Researcher: The target is bacterial acyl-CoA-binding protein (ACBP).

Target sequence: MVTDQEFQQAVSQSQQLSKRPSNEELLKLYALYKQATEGDVKGERPGGFDFKAMAKYGAWEEQKGKSAEQAKQEYVALVSGLQQRLG

Starting nanobody, numbered sequentially: QVQLVESGGGLVQPGGSLRLSCAASGFISRIYAIGWYRQAPGKQRELVARFTIARGINYADSVKGRFTISGDNAKNTVYLQMNSLKPEDTAVYYCNALLRLSPGSRRYYDYWGQGTQVTVSS

Backbone model:
């Protein structure tokens, strides 16, 4: 079980990686952060073909149903793995 | 249902550029993936570029750095910008969309345009 302090530390560390994560990894970090802090995805899917907005919405939607606690745990684990690989 | 209409194909010299358009209509709010495939004579249809919701954009290795897929929110249109064209890029290019009617559905539908010919020849 992660503390709020551990979660906030991971958020800071994700912004200080020596190498840039892949776009898929960045979307996963975004999605878990939103799930952890705002809960299930809200609103309707973005219209048209705004790929960035669609990807963000879809990534967040895939986290639907996770508790804030579970999302924080997964976020911290993802950042830890990224730090080991990307510094 | 979704309808896909490609345009922008043509004859171009090696090193040239073309921009393909795929205009989508119908039930587009449920599109899960949309992109471009191509089929050269005597070959199997192959992926060129595809946007997948939640996964982002993927390109075939043979086109990375030369082709760019993008979308136009205002026109419900997906584009393929093709630069530095080679004779090997000669093919019929198809727009493809994969729809999922609900997030939990195991059922999805595959829609194709009729294709647009791209010919790269000196």
């Amino acid at each position: 079980m992660v503390t709020d302090q551990e979660f906030q530390q991971a958020v800071s560390q994700s912004q200080q990686l020596s190498k840039r994560p892949s776009n898929e990894e960045l979307l996963k970090l975004y999605a878990l952060y939103k799930q952890a802090t705002e809960g299930d995805v809200k609103g309707e899917r973005p219209g048209g073909f705004d790929f960035k907005a669609m990807a963000k919405y879809g990534a967040w939607e895939e986290q639907k149903g996770k508790s804030a606690e579970q999302a924080k745990q997964e976020y911290v684990a993802l950042v830890s793995g990224l730090q080991q690989r990307l510094g | 249902q979704v309808q896909l209409v490609e345009s922008g194909g043509g004859l171009v010299q090696p090193g040239g550029s073309l921009r393909l358009s795929c205009a989508a209509s119908g039930f587009i709010s449920r599109i899960y993936a949309i992109g471009w495939y191509r089929q050269a004579p005597g070959k199997q249809r192959e992926l060129v570029a595809r946007f997948t919701i939640a996964r982002g954009i993927n390109y075939a290795d043979s086109v990375k750095g030369r082709f760019t897929i993008s979308g136009d929110n205002a026109k419900n249109t997906v584009y393929l910008q093709m630069n530095s064209l080679k004779p090997e890029d000669t093919a019929v290019y198809y727009c493809n969309a994969l729809l999922r009617l609900s997030p939990g559905s195991r059922r999805y539908y595959d829609y194709w345009g009729q294709g647009t010919q791209v010919t790269v020849s000196s």

Modeller: Every structure and binding outcome here is predicted rather than measured.

Researcher: What does D110N do in the nanobody's CDR3?

Modeller: It is predicted to be neutral. Neither aspartate nor asparagine keeps a contact with ACBP, so the lost charge probably goes unnoticed. The starting design remains the reference.

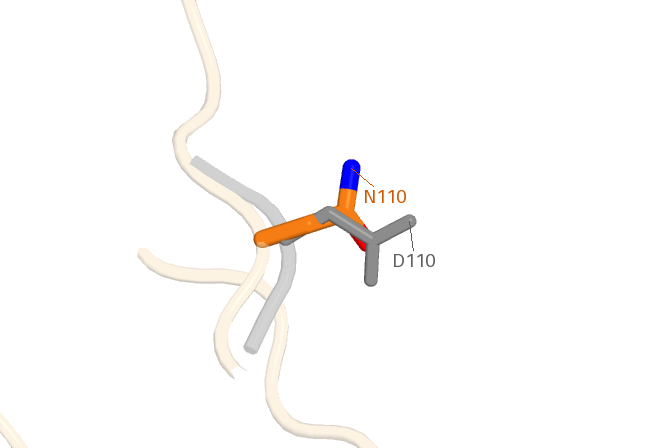
Close-up of D110N, with the old side chain gray and the new one orange; target residues, blue in these views, are too distant to appear. Dashes in these pictures mark polar contacts in a single prediction; the description keeps to bonds found in a majority of the models.

Researcher: What about R30F+Y32L+F51L, across CDR1 and CDR2?

Modeller: The modelled interaction gets much weaker, with no reliable pose. In the reference, binder R30 and Y32 only graze target R45, while binder F51 lies against target F51, M54 and A55. That makes F51L a suspect, though this round cannot separate the changes.

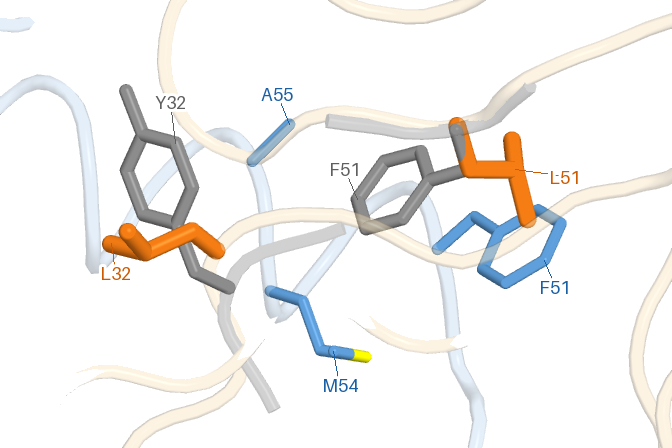
F51L and Y32L laid onto the reference pose, with target F51, M54 and A55.

Researcher: And F51L alone?

Modeller: It also ranks far lower, so this change suffices to unsettle the pose. Leucine is hydrophobic too, but its branched shape may fit that patch of helix less well than the flat ring does.

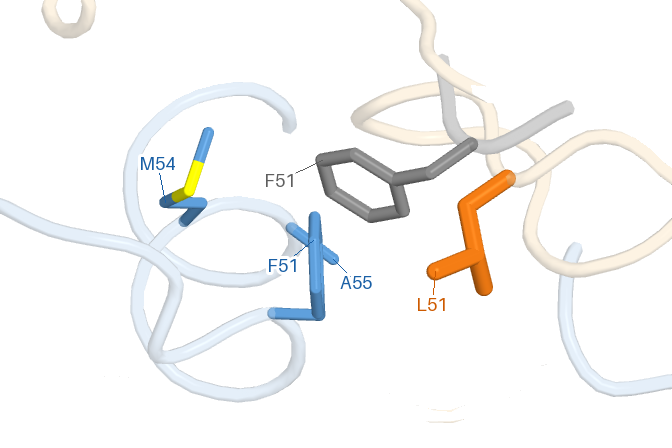
F51L with target F51, M54 and A55.

Researcher: How does I53P fare in CDR2?

Modeller: It is a much poorer predicted binder, with no dependable placement. The isoleucine rests against target R45, M54 and G58. Proline offers less hydrophobic reach and constrains the backbone, and either could disturb that fit.

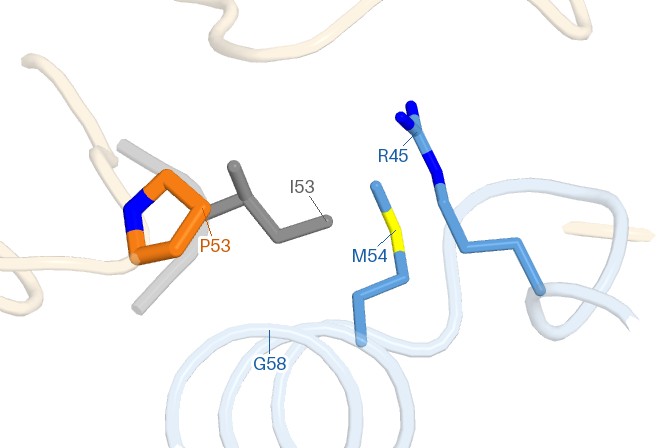
I53P laid onto the reference pose, with target R45, M54 and G58.

Researcher: What happens with S29N+F51S+A54G, in CDR1 and CDR2?

Modeller: The modelled interaction gets stronger, and this becomes the reference. Binder position 29 loses its backbone hydrogen bond to target R45. The new serine at 51 still touches target F51, but not M54 or A55. Binder G54 gives up alanine's packing on target G58 and E62 and forms a backbone-to-backbone hydrogen bond with target M54. In the framework, N73 gains contact with target G47 and F49, and N76 with F49, while V78 loses F49.

Smaller CDR2 side chains may let the nanobody settle differently, which could explain why serine is accepted where leucine is not. No single change can take the credit, though.

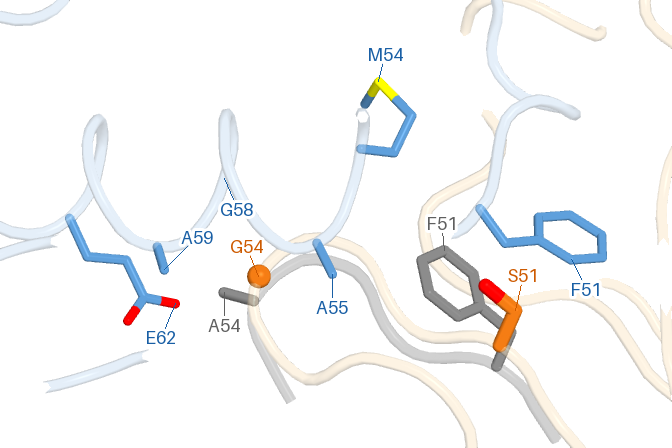
A54G and F51S with target F51, M54, A55, G58, A59 and E62.

Researcher: From there, what does I28F+S51Y+I53V do?

Modeller: It ranks far lower, and the pose becomes uncertain. In the reference, I28 of CDR1 brushes target F49, while S51 and I53 of CDR2 meet target F51 and M54 respectively. Two side chains grow and one shrinks, so either crowding or lost packing could be responsible.

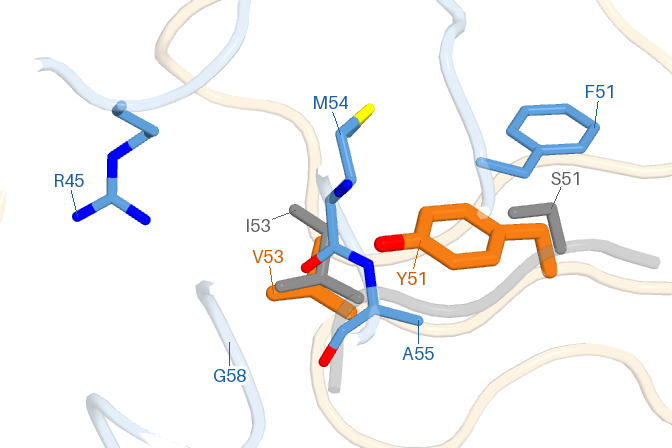
S51Y and I53V with target R45, F51, M54, A55 and G58.

Researcher: What about I57H in CDR2?

Modeller: That is predicted to be strongly deleterious, leaving no trustworthy pose. Binder I57 is among the hydrophobic side chains around target F51, and a more polar imidazole is probably a poor partner for that ring.

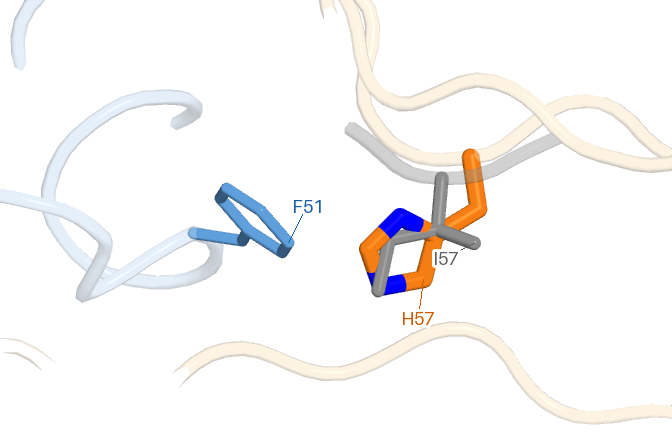
I57H with target F51.

Researcher: And S51Y by itself?

Modeller: The modelled interaction again gets much weaker, with no settled pose, so tyrosine alone could account for the earlier triple change's result. Serine sits against target F51, where a large ring with a hydroxyl may not fit. The starting design accommodates phenylalanine here, so size alone is an incomplete explanation.

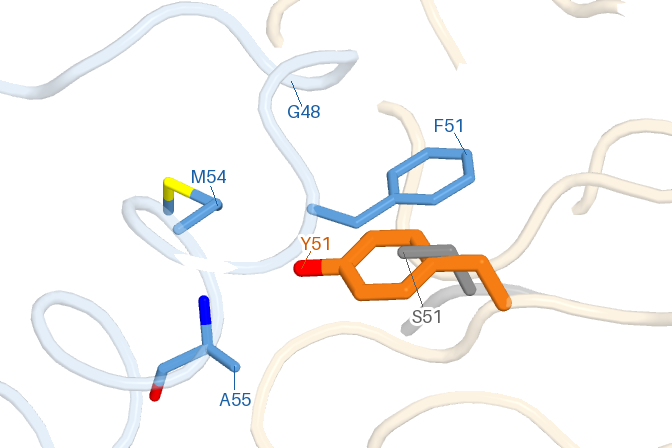
S51Y with target G48, F51, M54 and A55.

Researcher: What does reversing a CDR2 charge with R55E do?

Modeller: The ranking hardly moves. Binder R55 forms a salt bridge with target E62, whereas glutamate only skims target L27 and A55. The bridge appears to contribute little, perhaps because water competes for the charges. The reference keeps R55.

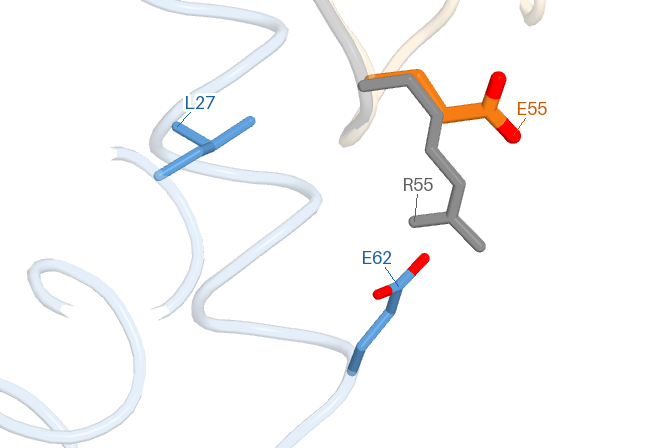
R55E with target L27 and E62.

Researcher: How about I34V in CDR1?

Modeller: It is a better predicted binder and becomes the reference. Isoleucine touches target F49 and F51; valine, one carbon smaller, keeps only F51. Meanwhile, binder I31 gains packing against target G48, and V78 regains F49. The trim may let the target's loop nestle closer to those neighbours.

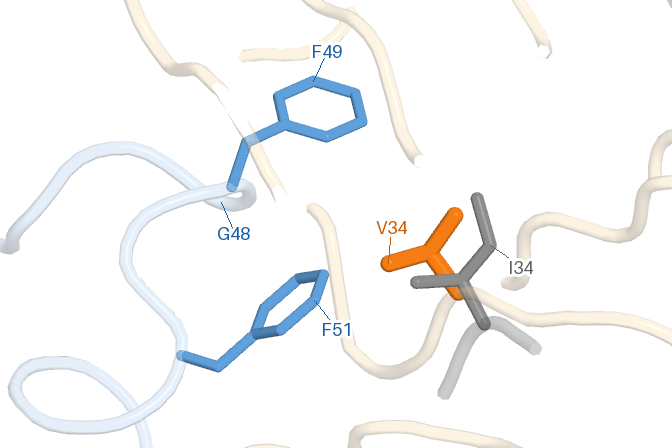
I34V with target G48, F49 and F51.

Researcher: And Y32N, also in CDR1?

Modeller: It is predicted to be beneficial and is carried forward. The tyrosine has no lasting target contact in the reference, while asparagine hydrogen-bonds to target R45. Its short amide seems well placed to engage that arginine.

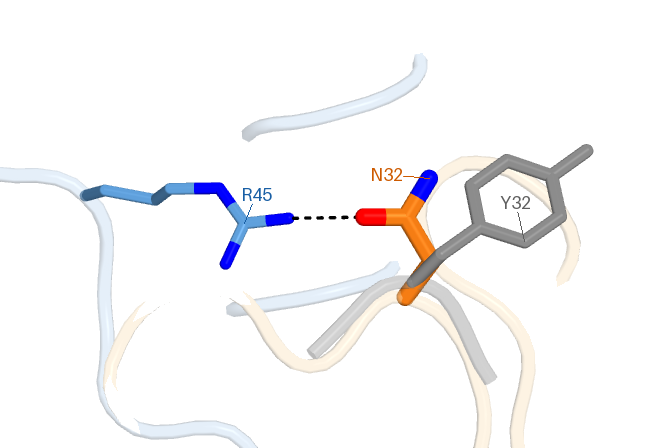
Y32N with target R45.

Researcher: What comes of N58T+L99A+P103A, in CDR2 and CDR3?

Modeller: The set ranks about level with the reference and is not kept. None of these positions holds onto ACBP before or after. Binder P103 touches target E61 in the starting design, but that contact is already gone in the reference.

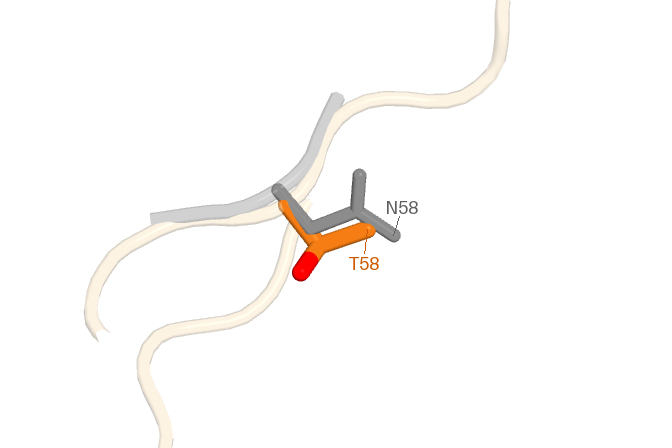
N58T, with no target residue close enough to draw.

Researcher: Does L99A alone behave differently?

Modeller: No, it is predicted to be neutral too. Neither leucine nor alanine at this CDR3 position engages the target, so the reference stands.

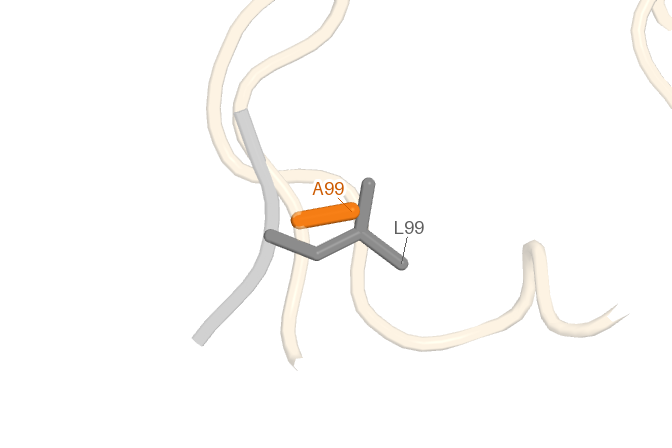
L99A, with no target residue close enough to draw.

Researcher: What about L101G in the same loop?

Modeller: The modelled interaction is essentially unchanged, and the leucine stays. Neither residue makes a persistent contact, which fits a binding mode that makes little use of CDR3.

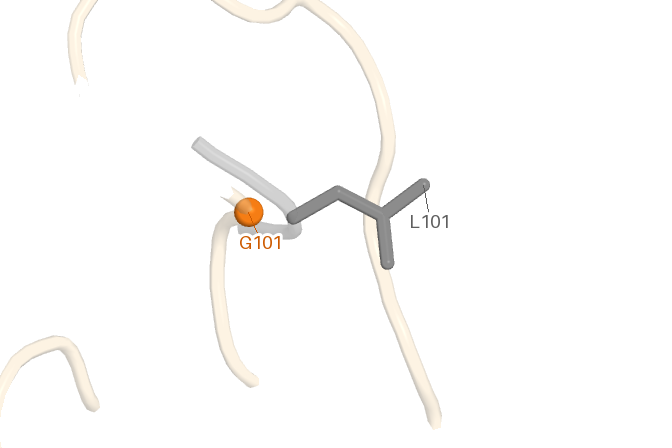
L101G, with no target residue close enough to draw.

Researcher: How does I31Y+S51T+I53G fare, across CDR1 and CDR2?

Modeller: It is a far poorer predicted binder and cannot be placed with confidence. In the reference, binder I31 lies against target G48 and F49, and its backbone hydrogen-bonds to R45. Binder S51 meets target F51, and I53 covers target M54 and G58. Tyrosine and threonine add bulk while glycine removes a hydrophobic side chain, so any of them could contribute.

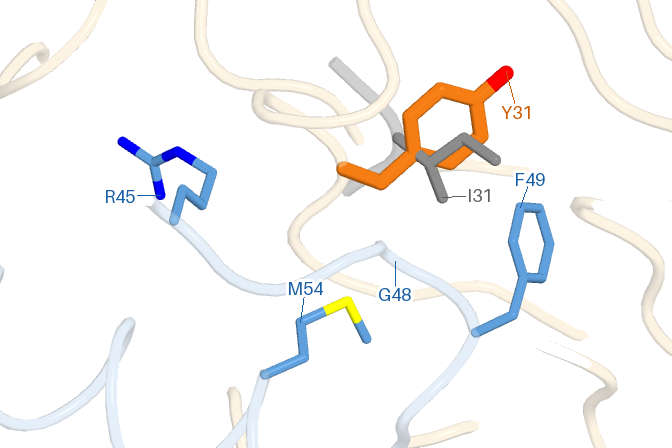
I31Y with target R45, G48, F49 and M54.

Researcher: And I53N in CDR2?

Modeller: It ranks far lower. Asparagine still touches target M54 but loses G58. The hydrogen bonds from binder I31 and N32 to target R45 also disappear, and binder R30 moves away from that arginine. Relieving the like-charge pairing apparently does not compensate. Together with the proline result, this suggests that isoleucine's hydrophobic shape braces the interface, helping to hold CDR1 in place.

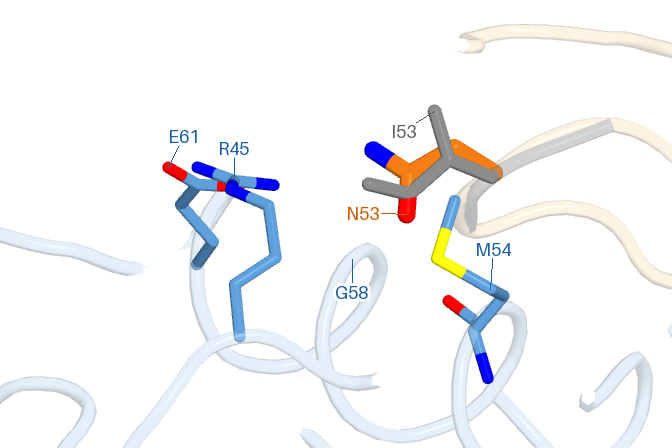
I53N with target R45, M54, G58 and E61.

Researcher: Which design is best overall?

Modeller: The one carrying S29N+Y32N+I34V+F51S+A54G. It ranks far higher than the start, and its interface is predicted with confidence.

Final sequence: QVQLVESGGGLVQPGGSLRLSCAASGFINRINAVGWYRQAPGKQRELVARSTIGRGINYADSVKGRFTISGDNAKNTVYLQMNSLKPEDTAVYYCNALLRLSPGSRRYYDYWGQGTQVTVSS

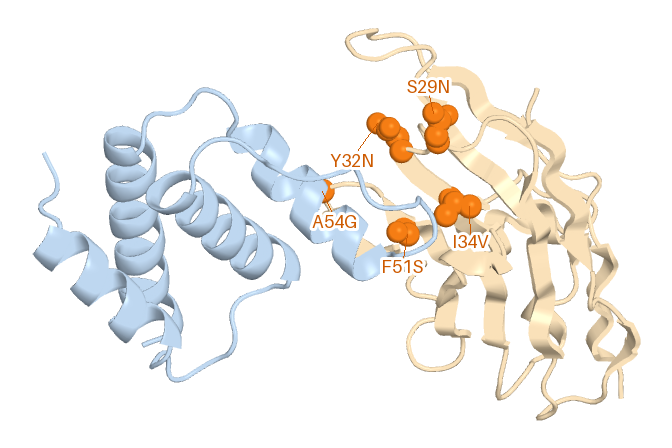
The final complex, with the target pale blue, the binder pale orange and side chains that differ from the start as orange spheres.

Researcher: So what does this target want from a binder?

Modeller: The predictions favor a close, largely hydrophobic fit around target F49 and F51, supplied by CDR1, CDR2 and the framework. Binder A24, I31, V34, N73, N76 and V78 surround F49, while V34, S51, I57, I69 and V78 meet F51. Valine is preferred to isoleucine at binder position 34, and isoleucine at 53 suits target M54 and G58.

Hydrogen bonds complete the fit: binder N32 and the backbone of I31 engage target R45, binder N73 reaches the backbone of target F49, and binder G54 pairs with the backbone of target M54. Small residues at binder 51 and 54 are favored as part of a set with N29.

The predictions argue against leucine or tyrosine at binder 51, proline or asparagine at 53, and histidine at 57. The salt bridge to target E62 and the CDR3 positions tried appear to matter little.